The target is [ribosomal protein bS18]-alanine N-acetyltransferase from Shewanella.

Target sequence: MIKPEPYIIRPLMEADLDAMAKIETSAHSHPWSLANLADCFGRLYHGIGLFVTQESMPETLVGFALVQQIVDEASLLDICISPERQGLGLGRQLMAQLIQDAISREAVVIMLEVRESNFGAIQLYQSLGFIEVSRRKNYYQTPIGNEDAILMDLALV

Starting minibinder: SEEMLREIYIKIAAILKEFGGKVPEDELKEFVKELHAEYGLDEDQLLALALFVKANGTKEETKFAYKVVREYPAYLRELKNQ

Backbone model:
């Protein structure tokens, strides 16, 4: 019998960086470097983590999202869930939280870019009200050639 | 400094005028590269730039300034990956 694990979502701290890098490397085919993840603790960035809580043990990071906000425009730069916990609706939970946080920071839009082949992510974003606004041809590199990026926006006003 | 922000704002207005309000992606990236070479902006200065243009510029200039401020850290990340 499988029990639901208790999850919490909280802001990322620099102490979470090594755990973020492990998830990033395991969840993405083209992961950000540790150095680039570290740069996202600056003034323009808002990171949140999804953690499994364990009795008498430190919490364990199992997913995160990185948002950059320039005045009133937010951009989702990265979102990932560790592979062993995918398919459980955790991506949707992170998205719901980052949207609420962007609203609280008075953002008027959330923008993102996604690989055209990432049908699961696109479907999730559409279900949250994101709308395709443009494409960048050959934006992502792949082993067999380049792939388009789909640019999607969520209007918050 | 406010003088530096004013100088950069003037450059933003000029490039928008040069391209009729629609700056190609390649020109945006070159503009960011030139700003970095001349000023070496940090995050506080980038935020200050966005706020300065929002307060003093047109909506079009503000939208472009936000693109510049978004592209600037992306440019720096690309340099680190070299």
């Amino acid at each position: 019998m499988i029990k639901p694990e208790p999850y919490i979502i909280r802001p990322l701290m620099e102490a979470d960086l090594d755990a973020m890098a492990k998830i990033e490397t395991s969840a993405h085919s083209h992961p950000w470097s540790l150095a680039n993840l570290a740069d996202c603790f600056g003034r323009l960035y808002h990171g949140i983590g999804l953690f499994v809580t364990q009795e008498s043990m430190p919490e364990t990071l199992v997913g995160f999202a990185l948002v950059q906000q320039i005045v009133d425009e937010a951009s989702l730069l990265d979102i990932c869930i560790s592979p062993e916990r995918q398919g459980l609706g955790l991506g949707r939970q992170l998205m719901a939280q980052l949207i609420q946080d962007a609203i609280s920071r008075e953002a008027v839009v959330i923008m993102l870019e996604v690989r055209e082949s990432n049908f699961g992510a696109i479907q999730l974003y559409q279900s949250l009200g994101f709308i395709e606004v443009s494409r960048r041809k050959n934006y992502y590199q792949t082993p067999i050639g380049n792939e388009d990026a789909i640019l999607m926006d969520l209007a918050l006003v | 400094s406010e003088e530096m922000l004013r100088e950069i704002y003037i450059k933003i207005a000029a490039i928008l005028k040069e391209f009729g309000g629609k700056v190609p992606e390649d020109e945006l990236k070159e503009f960011v590269k030139e700003l970095h070479a001349e000023y070496g902006l940090d995050e506080d200065q980038l935020l200050a730039l966005a706020l300065f243009v929002k307060a003093n510029g047109t909506k079009e200039e503000t939208k472009f300034a936000y693109k510049v401020v978004r592209e600037y850290p992306a440019y720096l990340r690309e340099l680190k990956n070299q």

Every structure and outcome here is a prediction from computer models of the two proteins together, not a measurement.

## Trial 1: Position 43

Q: Binder Glu43, in helix 3, rests against the target's Gly42 and Leu44 and hydrogen-bonds to its Arg43 backbone. What happens with Glu43 to Gln?

A: The variant is predicted to bind more tightly and becomes the working design. Gln43 hydrogen-bonds to the target backbone at Asp39, Arg43 and Leu44 and adds packing on Tyr45, while binder Leu46 now meets target Leu44. Unlike glutamate, an amide can donate hydrogen bonds, which probably suits this loop.

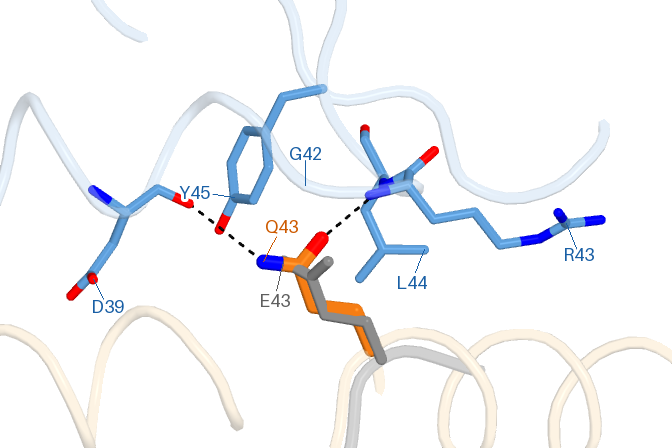
Glu43 to Gln near target Asp39 and Gly42 through Tyr45, with the old side chain gray, the new one orange and target residues blue. Throughout, dashed lines are the polar contacts of just the one model drawn; the text counts only contacts that most of the models share.

## Trial 2: Position 47

Q: In the same helix, binder Leu47 leans on target Arg43. How does Leu47 to Asp fare?

A: It scores far below the working design, and the model cannot place it reliably. Despite the opposite charges, short, polar aspartate probably cannot replace leucine's packing.

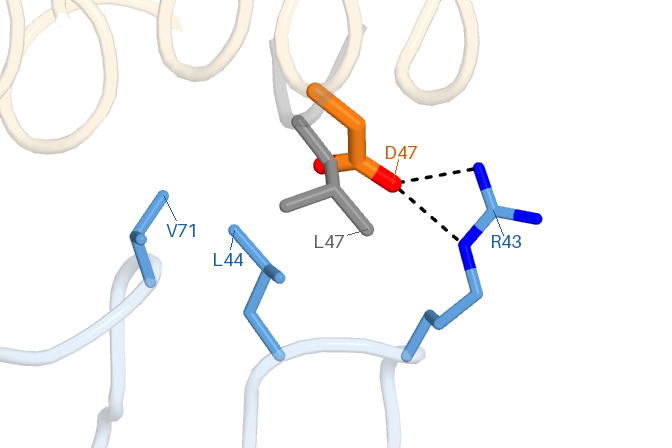
Leu47 to Asp near target Arg43, Leu44 and Val71.

## Trial 3: Position 50

Q: Binder Ala50, also in helix 3, only grazes the target's Ile70 and Val71. What about Ala50 to Leu?

A: It underperforms badly in silico. Leucine makes no more contact than alanine, and binder Tyr66 loses its packing on those two residues. The extra bulk may crowd the interface.

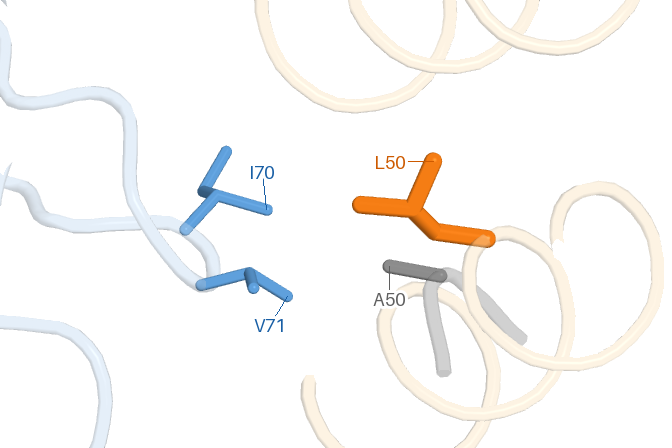
Ala50 to Leu beside target Ile70 and Val71.

## Trial 4: Positions 66 and 70

Q: In binder helix 4, Tyr66 covers target Ile70, Val71 and Glu73, while Arg70 forms a salt bridge with that glutamate and touches target Met111. What do Tyr66 to Asn and Arg70 to Ser do together?

A: The pair is far inferior by the score. Asn66 reaches only target Ile70, and Ser70 trades arginine's contacts for a hydrogen bond to target Gln68. Lost packing, the lost salt bridge or both could be responsible.

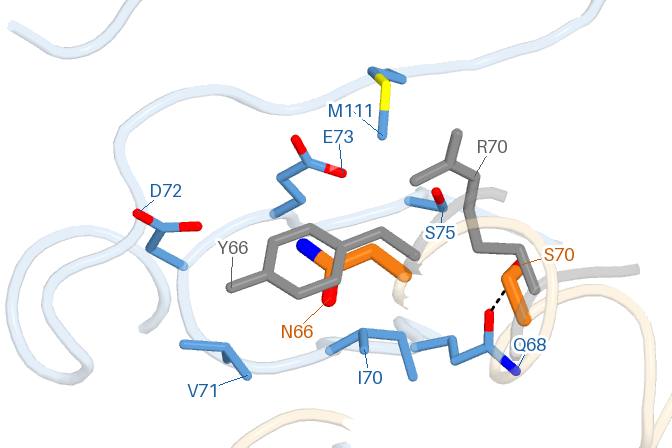
Tyr66 to Asn and Arg70 to Ser near target Gln68, Ile70, Glu73 and Met111.

## Trial 5: Positions 25 and 66

Q: Binder Glu25, in helix 2, pairs with target Arg136, and Tyr66 lies across target Ile70, Val71 and Glu73. What follows from Glu25 to Gly with Tyr66 to Arg?

A: Predicted binding is weaker. Arg66 forms salt bridges with target Asp72 and Glu73 but leaves Ile70, and Gly25 makes no lasting contact. The new charge pairs apparently do not offset the losses.

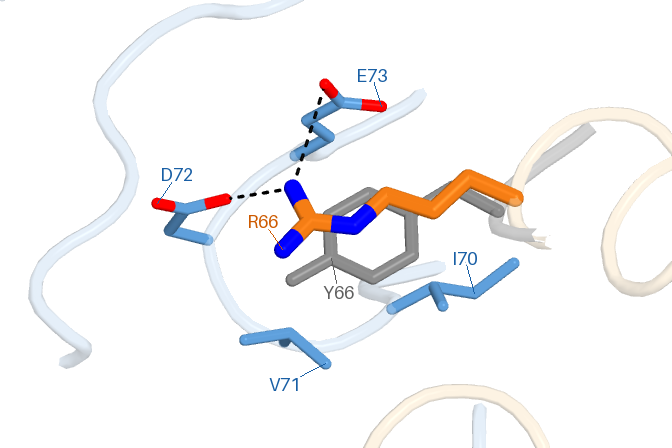
Tyr66 to Arg beside target Ile70 through Glu73.

## Trial 6: Positions 25 and 43

Q: Binder Glu25 bridges to target Arg136, and Gln43 bonds to the backbone around the target's Arg43 loop. How do Glu25 to Asp and Gln43 to Glu compare?

A: They score below the working design. Asp25 keeps the salt bridge, but Glu43 bonds only to the target's Arg43 backbone. Since this reverses trial 1, position 43 is the likelier cause.

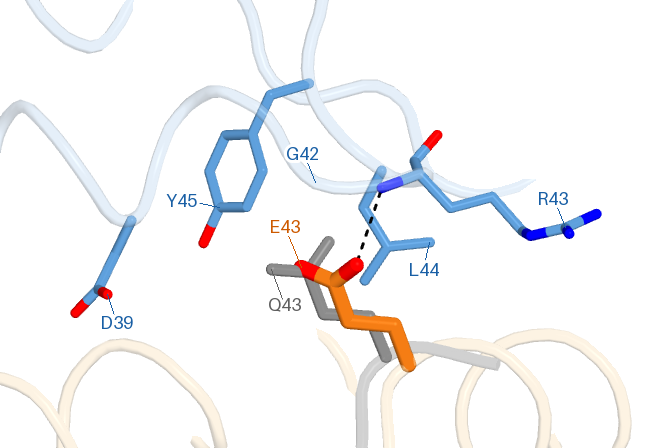
Gln43 to Glu near target Asp39, Arg43 and Leu44.

## Trial 7: Positions 66 and 80

Q: Binder Tyr66 sits on target Ile70, Val71 and Glu73, and Lys80, further along helix 4, pairs with target Asp39. What about Tyr66 to Glu plus Lys80 to Glu?

A: This variant is predicted to bind much more weakly. Glu66 lands near the target's acidic Asp72 and Glu73, and Glu80 loses the salt bridge. Both changes plausibly put negative charge where it is unwelcome.

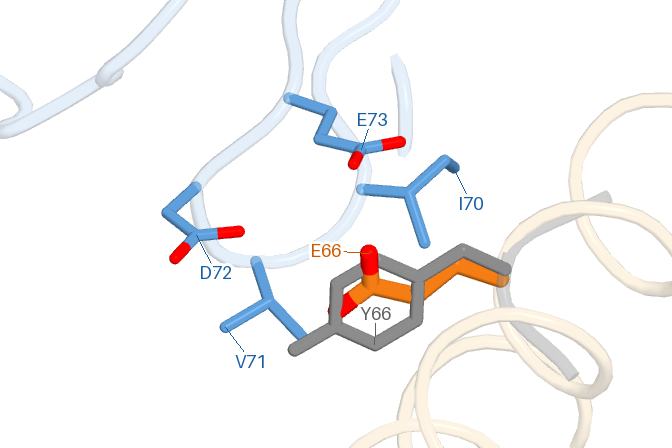
Tyr66 to Glu near target Ile70, Asp72 and Glu73.

## Trial 8: Positions 66 and 69

Q: Binder Tyr66 and Val69 both contact target Ile70, with the tyrosine extending to Val71 and Glu73. How do Tyr66 to Thr and Val69 to Ile perform?

A: They score far below the working design. Both new residues touch only target Ile70. Losing the ring's broad coverage is a likely cause, though neither change is tested alone.

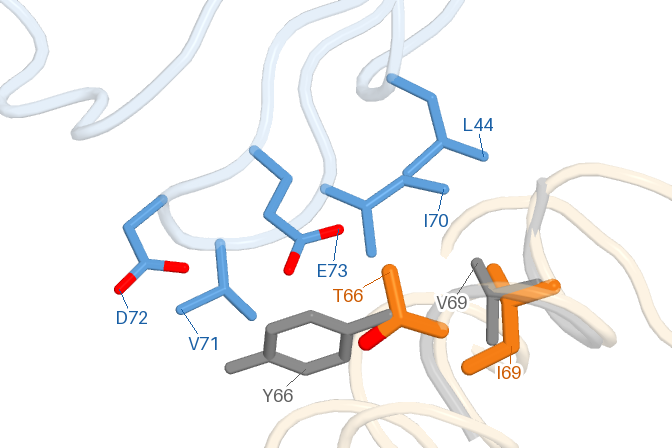
Tyr66 to Thr and Val69 to Ile around target Ile70 and Val71.

## Trial 9: Positions 43 and 47

Q: Binder Gln43 bonds to the target's loop backbone, and Leu47 lies against target Arg43. What comes of Gln43 to Glu with Leu47 to Glu?

A: In silico, the pair underperforms by a wide margin. Glu47 gains a salt bridge to target Arg43 and touches Leu44, but Glu43 loses backbone bonds. Alongside trial 2, this suggests an acid is a poor substitute for Leu47.

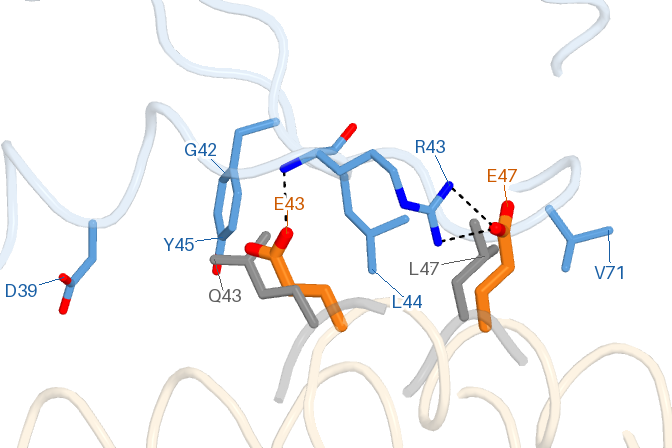
Gln43 to Glu and Leu47 to Glu near target Asp39, Arg43 and Leu44.

## Trial 10: Positions 66 and 70

Q: Binder Tyr66 spans target Ile70, Val71 and Glu73, while Arg70 engages target Glu73 and Met111. What happens with Tyr66 to Trp and Arg70 to Val?

A: The result is far inferior by the score, with no dependable binding arrangement. Valine cannot make the salt bridge and tryptophan may fit poorly, but their effects cannot be separated.

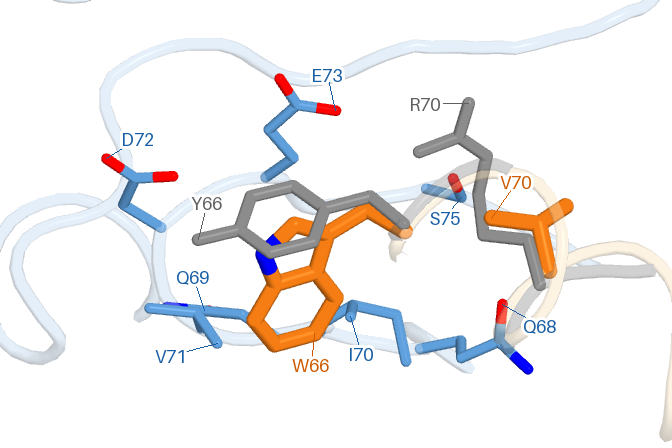
Tyr66 to Trp and Arg70 to Val, overlaid on the earlier design's pose, near target Ile70 through Glu73.

## Trial 11: Position 70

Q: Binder Arg70 pairs with target Glu73 and lies against Met111. What does Arg70 to Ile do alone?

A: It scores far lower, and the model settles on no convincing complex. This site appears to need arginine's reach and positive charge, which serine and valine also lack.

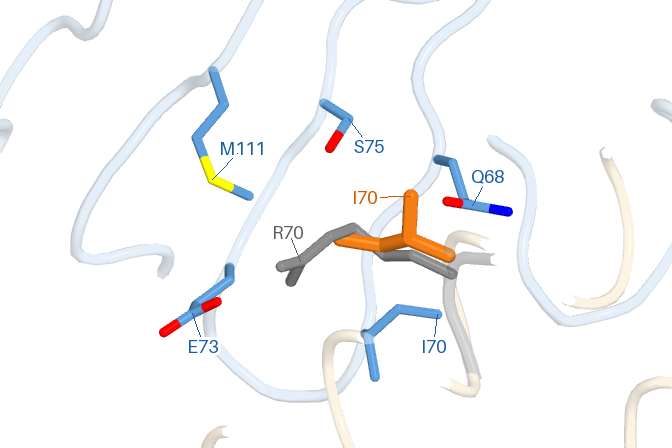
Arg70 to Ile, overlaid on the earlier design's pose, near target Glu73 and Met111.

## Trial 12: Position 43

Q: Binder Gln43 hydrogen-bonds to the target backbone at Asp39, Arg43 and Leu44. How does Gln43 to Ala fare?

A: Predicted binding is much weaker. Alanine only brushes target Arg43, and binder Leu46 loses its hold on target Leu44. A methyl group presumably offers neither the reach nor the hydrogen bonds needed here.

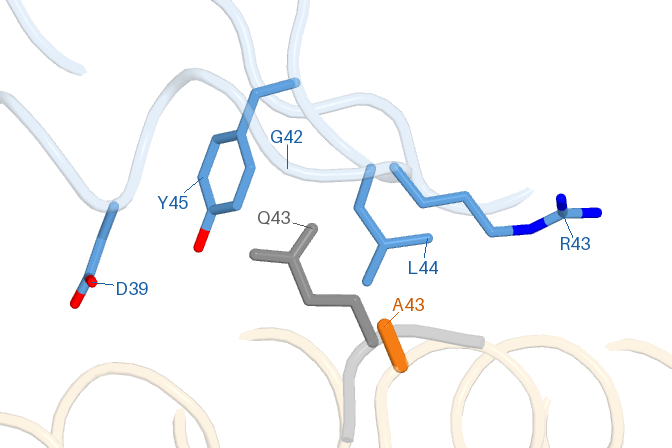
Gln43 to Ala near target Asp39 and Gly42 through Tyr45.

## Trial 13: Position 46

Q: Binder Leu46, in helix 3, nestles against target Leu44. What about Leu46 to Asn?

A: It is far inferior by the score. Asparagine hardly reaches that leucine, and binder Arg77 loses its hydrogen bond to target Tyr45. A polar group probably suits this greasy spot poorly.

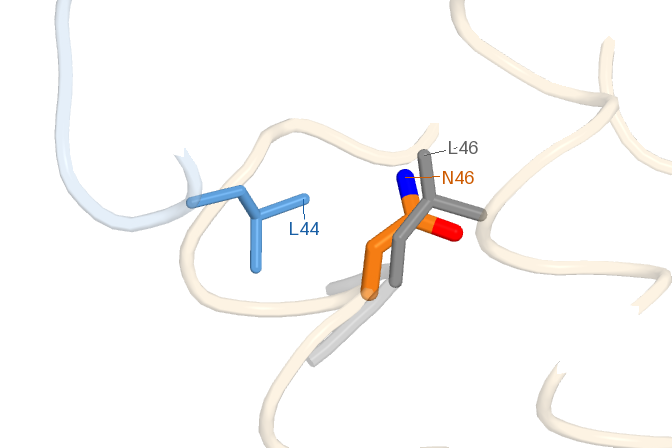
Leu46 to Asn beside target Leu44.

## Trial 14: Positions 69 and 80

Q: Binder Val69 touches target Ile70, and Lys80 pairs with target Asp39. What follows from Val69 to Thr and Lys80 to Pro?

A: The variant underperforms in silico. Thr69 touches target Leu44 as well as Ile70, but Pro80 has no stable contact, and binder Asn81 loses its bond to target Asn36. Besides removing the salt bridge, proline may disturb the helix's end.

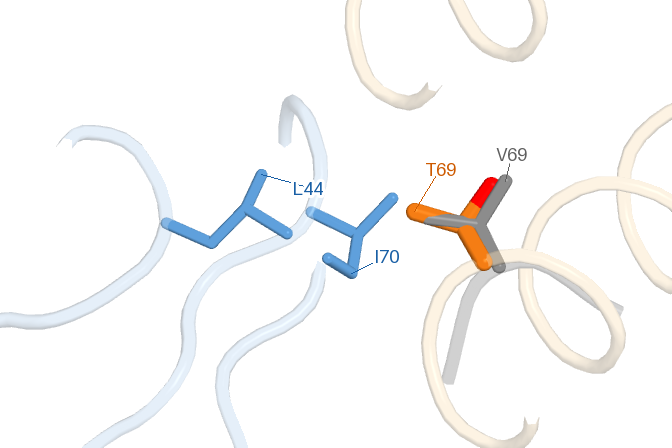
Val69 to Thr beside target Leu44 and Ile70.

## Trial 15: Positions 46 and 77

Q: Binder Leu46 meets target Leu44, while Arg77, in helix 4, lies on target Trp32 and Asn36 and hydrogen-bonds to Tyr45. How do Leu46 to Ile and Arg77 to Tyr compare?

A: They score far below the working design. Ile46 barely reaches target Leu44, Tyr77 rests on target Ala35 instead, and binder Gln43 loses part of its grip. Either change could be the cause.

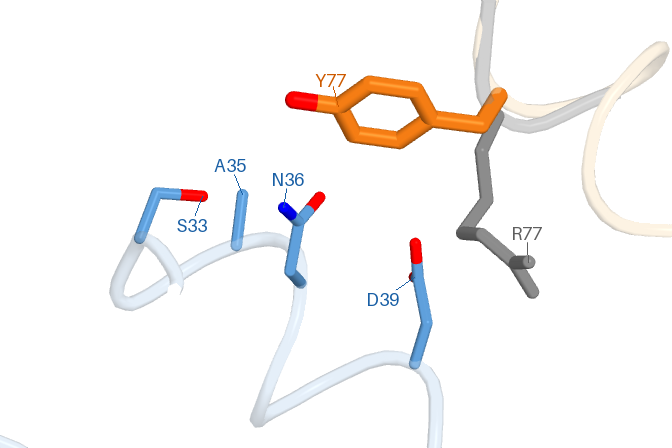
Arg77 to Tyr, with the old binder overlaid on the new pose, near target Ala35, Asn36 and Asp39.

## Trial 16: Position 81

Q: Binder Asn81, at the end of helix 4, hydrogen-bonds to target Asn36. What does Asn81 to Thr do?

A: It scores about level, so the working design stays. Threonine only skims target Asn36, suggesting that this hydrogen bond contributes little.

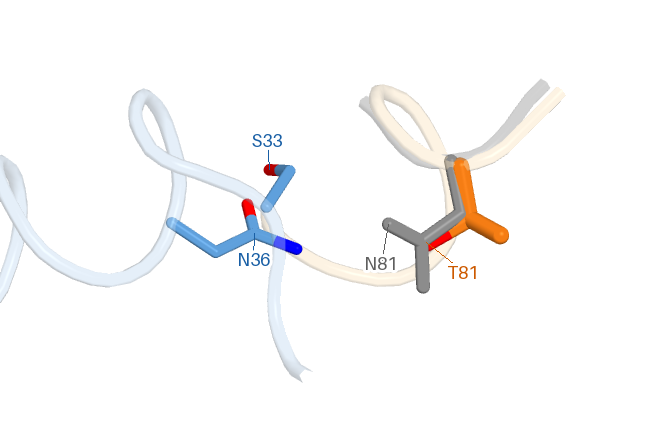
Asn81 to Thr near target Ser33 and Asn36.

## Trial 17: Positions 43 and 77

Q: Binder Gln43 grips the target's loop backbone, and Arg77 contacts target Trp32, Asn36 and Tyr45. What about Gln43 to Lys with Arg77 to Val?

A: The pair is predicted to bind far more weakly, and the binder shifts position. Lys43 keeps only the bond to the target's Asp39 backbone, while Val77 touches target Trp32, Cys40 and Tyr45. Lost hydrogen bonds at both sites may contribute.

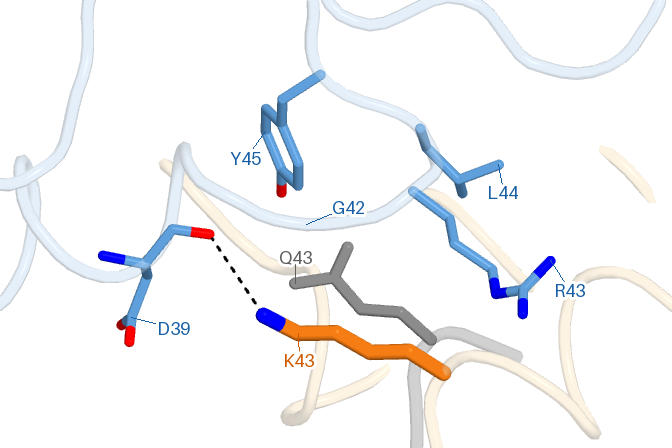
Gln43 to Lys near target Asp39, Arg43 and Leu44.

## Trial 18: Positions 59 and 73

Q: In binder helix 4, Lys59 has no persistent target contact, and Pro73 just brushes target Leu44, Tyr45 and Gln68. What happens with Lys59 to Glu and Pro73 to Leu?

A: The pair outperforms the working design in silico and replaces it. Leu73 packs against target Leu44 and Gln68, although binder Gln43's bond to that leucine and Leu46's packing on it disappear. Leu73 may fill space and steady the helix. Glu59 still makes no lasting contact, but an indirect contribution cannot be excluded.

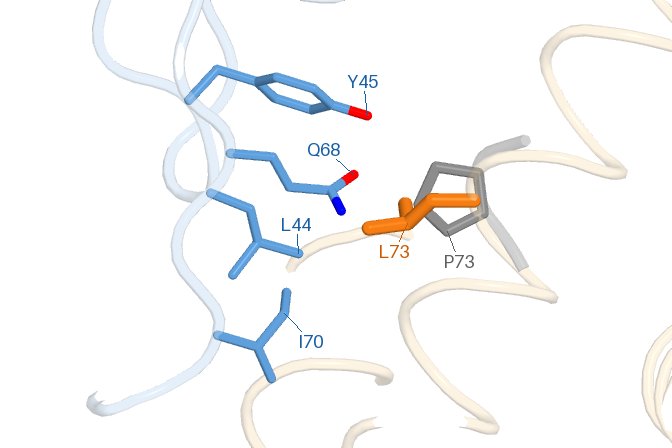
Pro73 to Leu near target Leu44, Tyr45, Gln68 and Ile70.

## What the predictions favor

The best design carries Glu43 to Gln, Lys59 to Glu and Pro73 to Leu. It scores far above the start, with a confidently modelled interface.

Final sequence: SEEMLREIYIKIAAILKEFGGKVPEDELKEFVKELHAEYGLDQDQLLALALFVKANGTEEETKFAYKVVREYLAYLRELKNQ

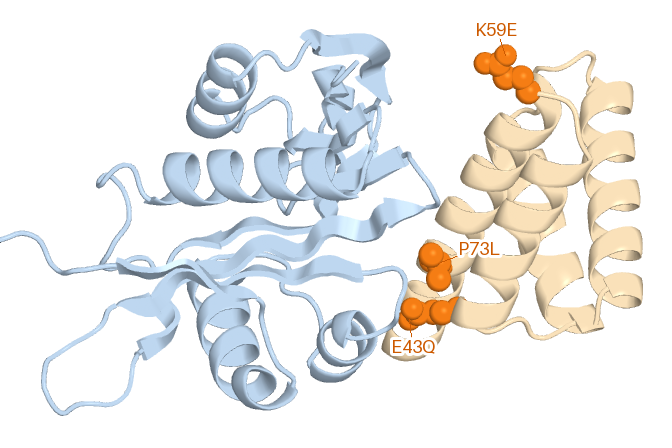
The final complex, with the target pale blue, the binder pale orange and side chains that differ from the start as orange spheres.

The predictions favor an amide at binder position 43 to bond with the target's loop backbone, and leucines at 46, 47 and probably 73 around target Arg43 and Leu44. Position 70 wants a long, positive side chain for target Glu73, and position 50 a small one.

Combined changes give less certain support for keeping the binder's Tyr66 and Val69 on target Ile70, Arg77 by target Trp32 and Tyr45, Lys80 opposite target Asp39, and an acid at 25 for target Arg136. Position 81 tolerates threonine.

The models argue against acids at binder positions 43 and 47, polar asparagine at 46, bulk at 50 and, more tentatively, negative charge facing the target's Asp39, Asp72 or Glu73.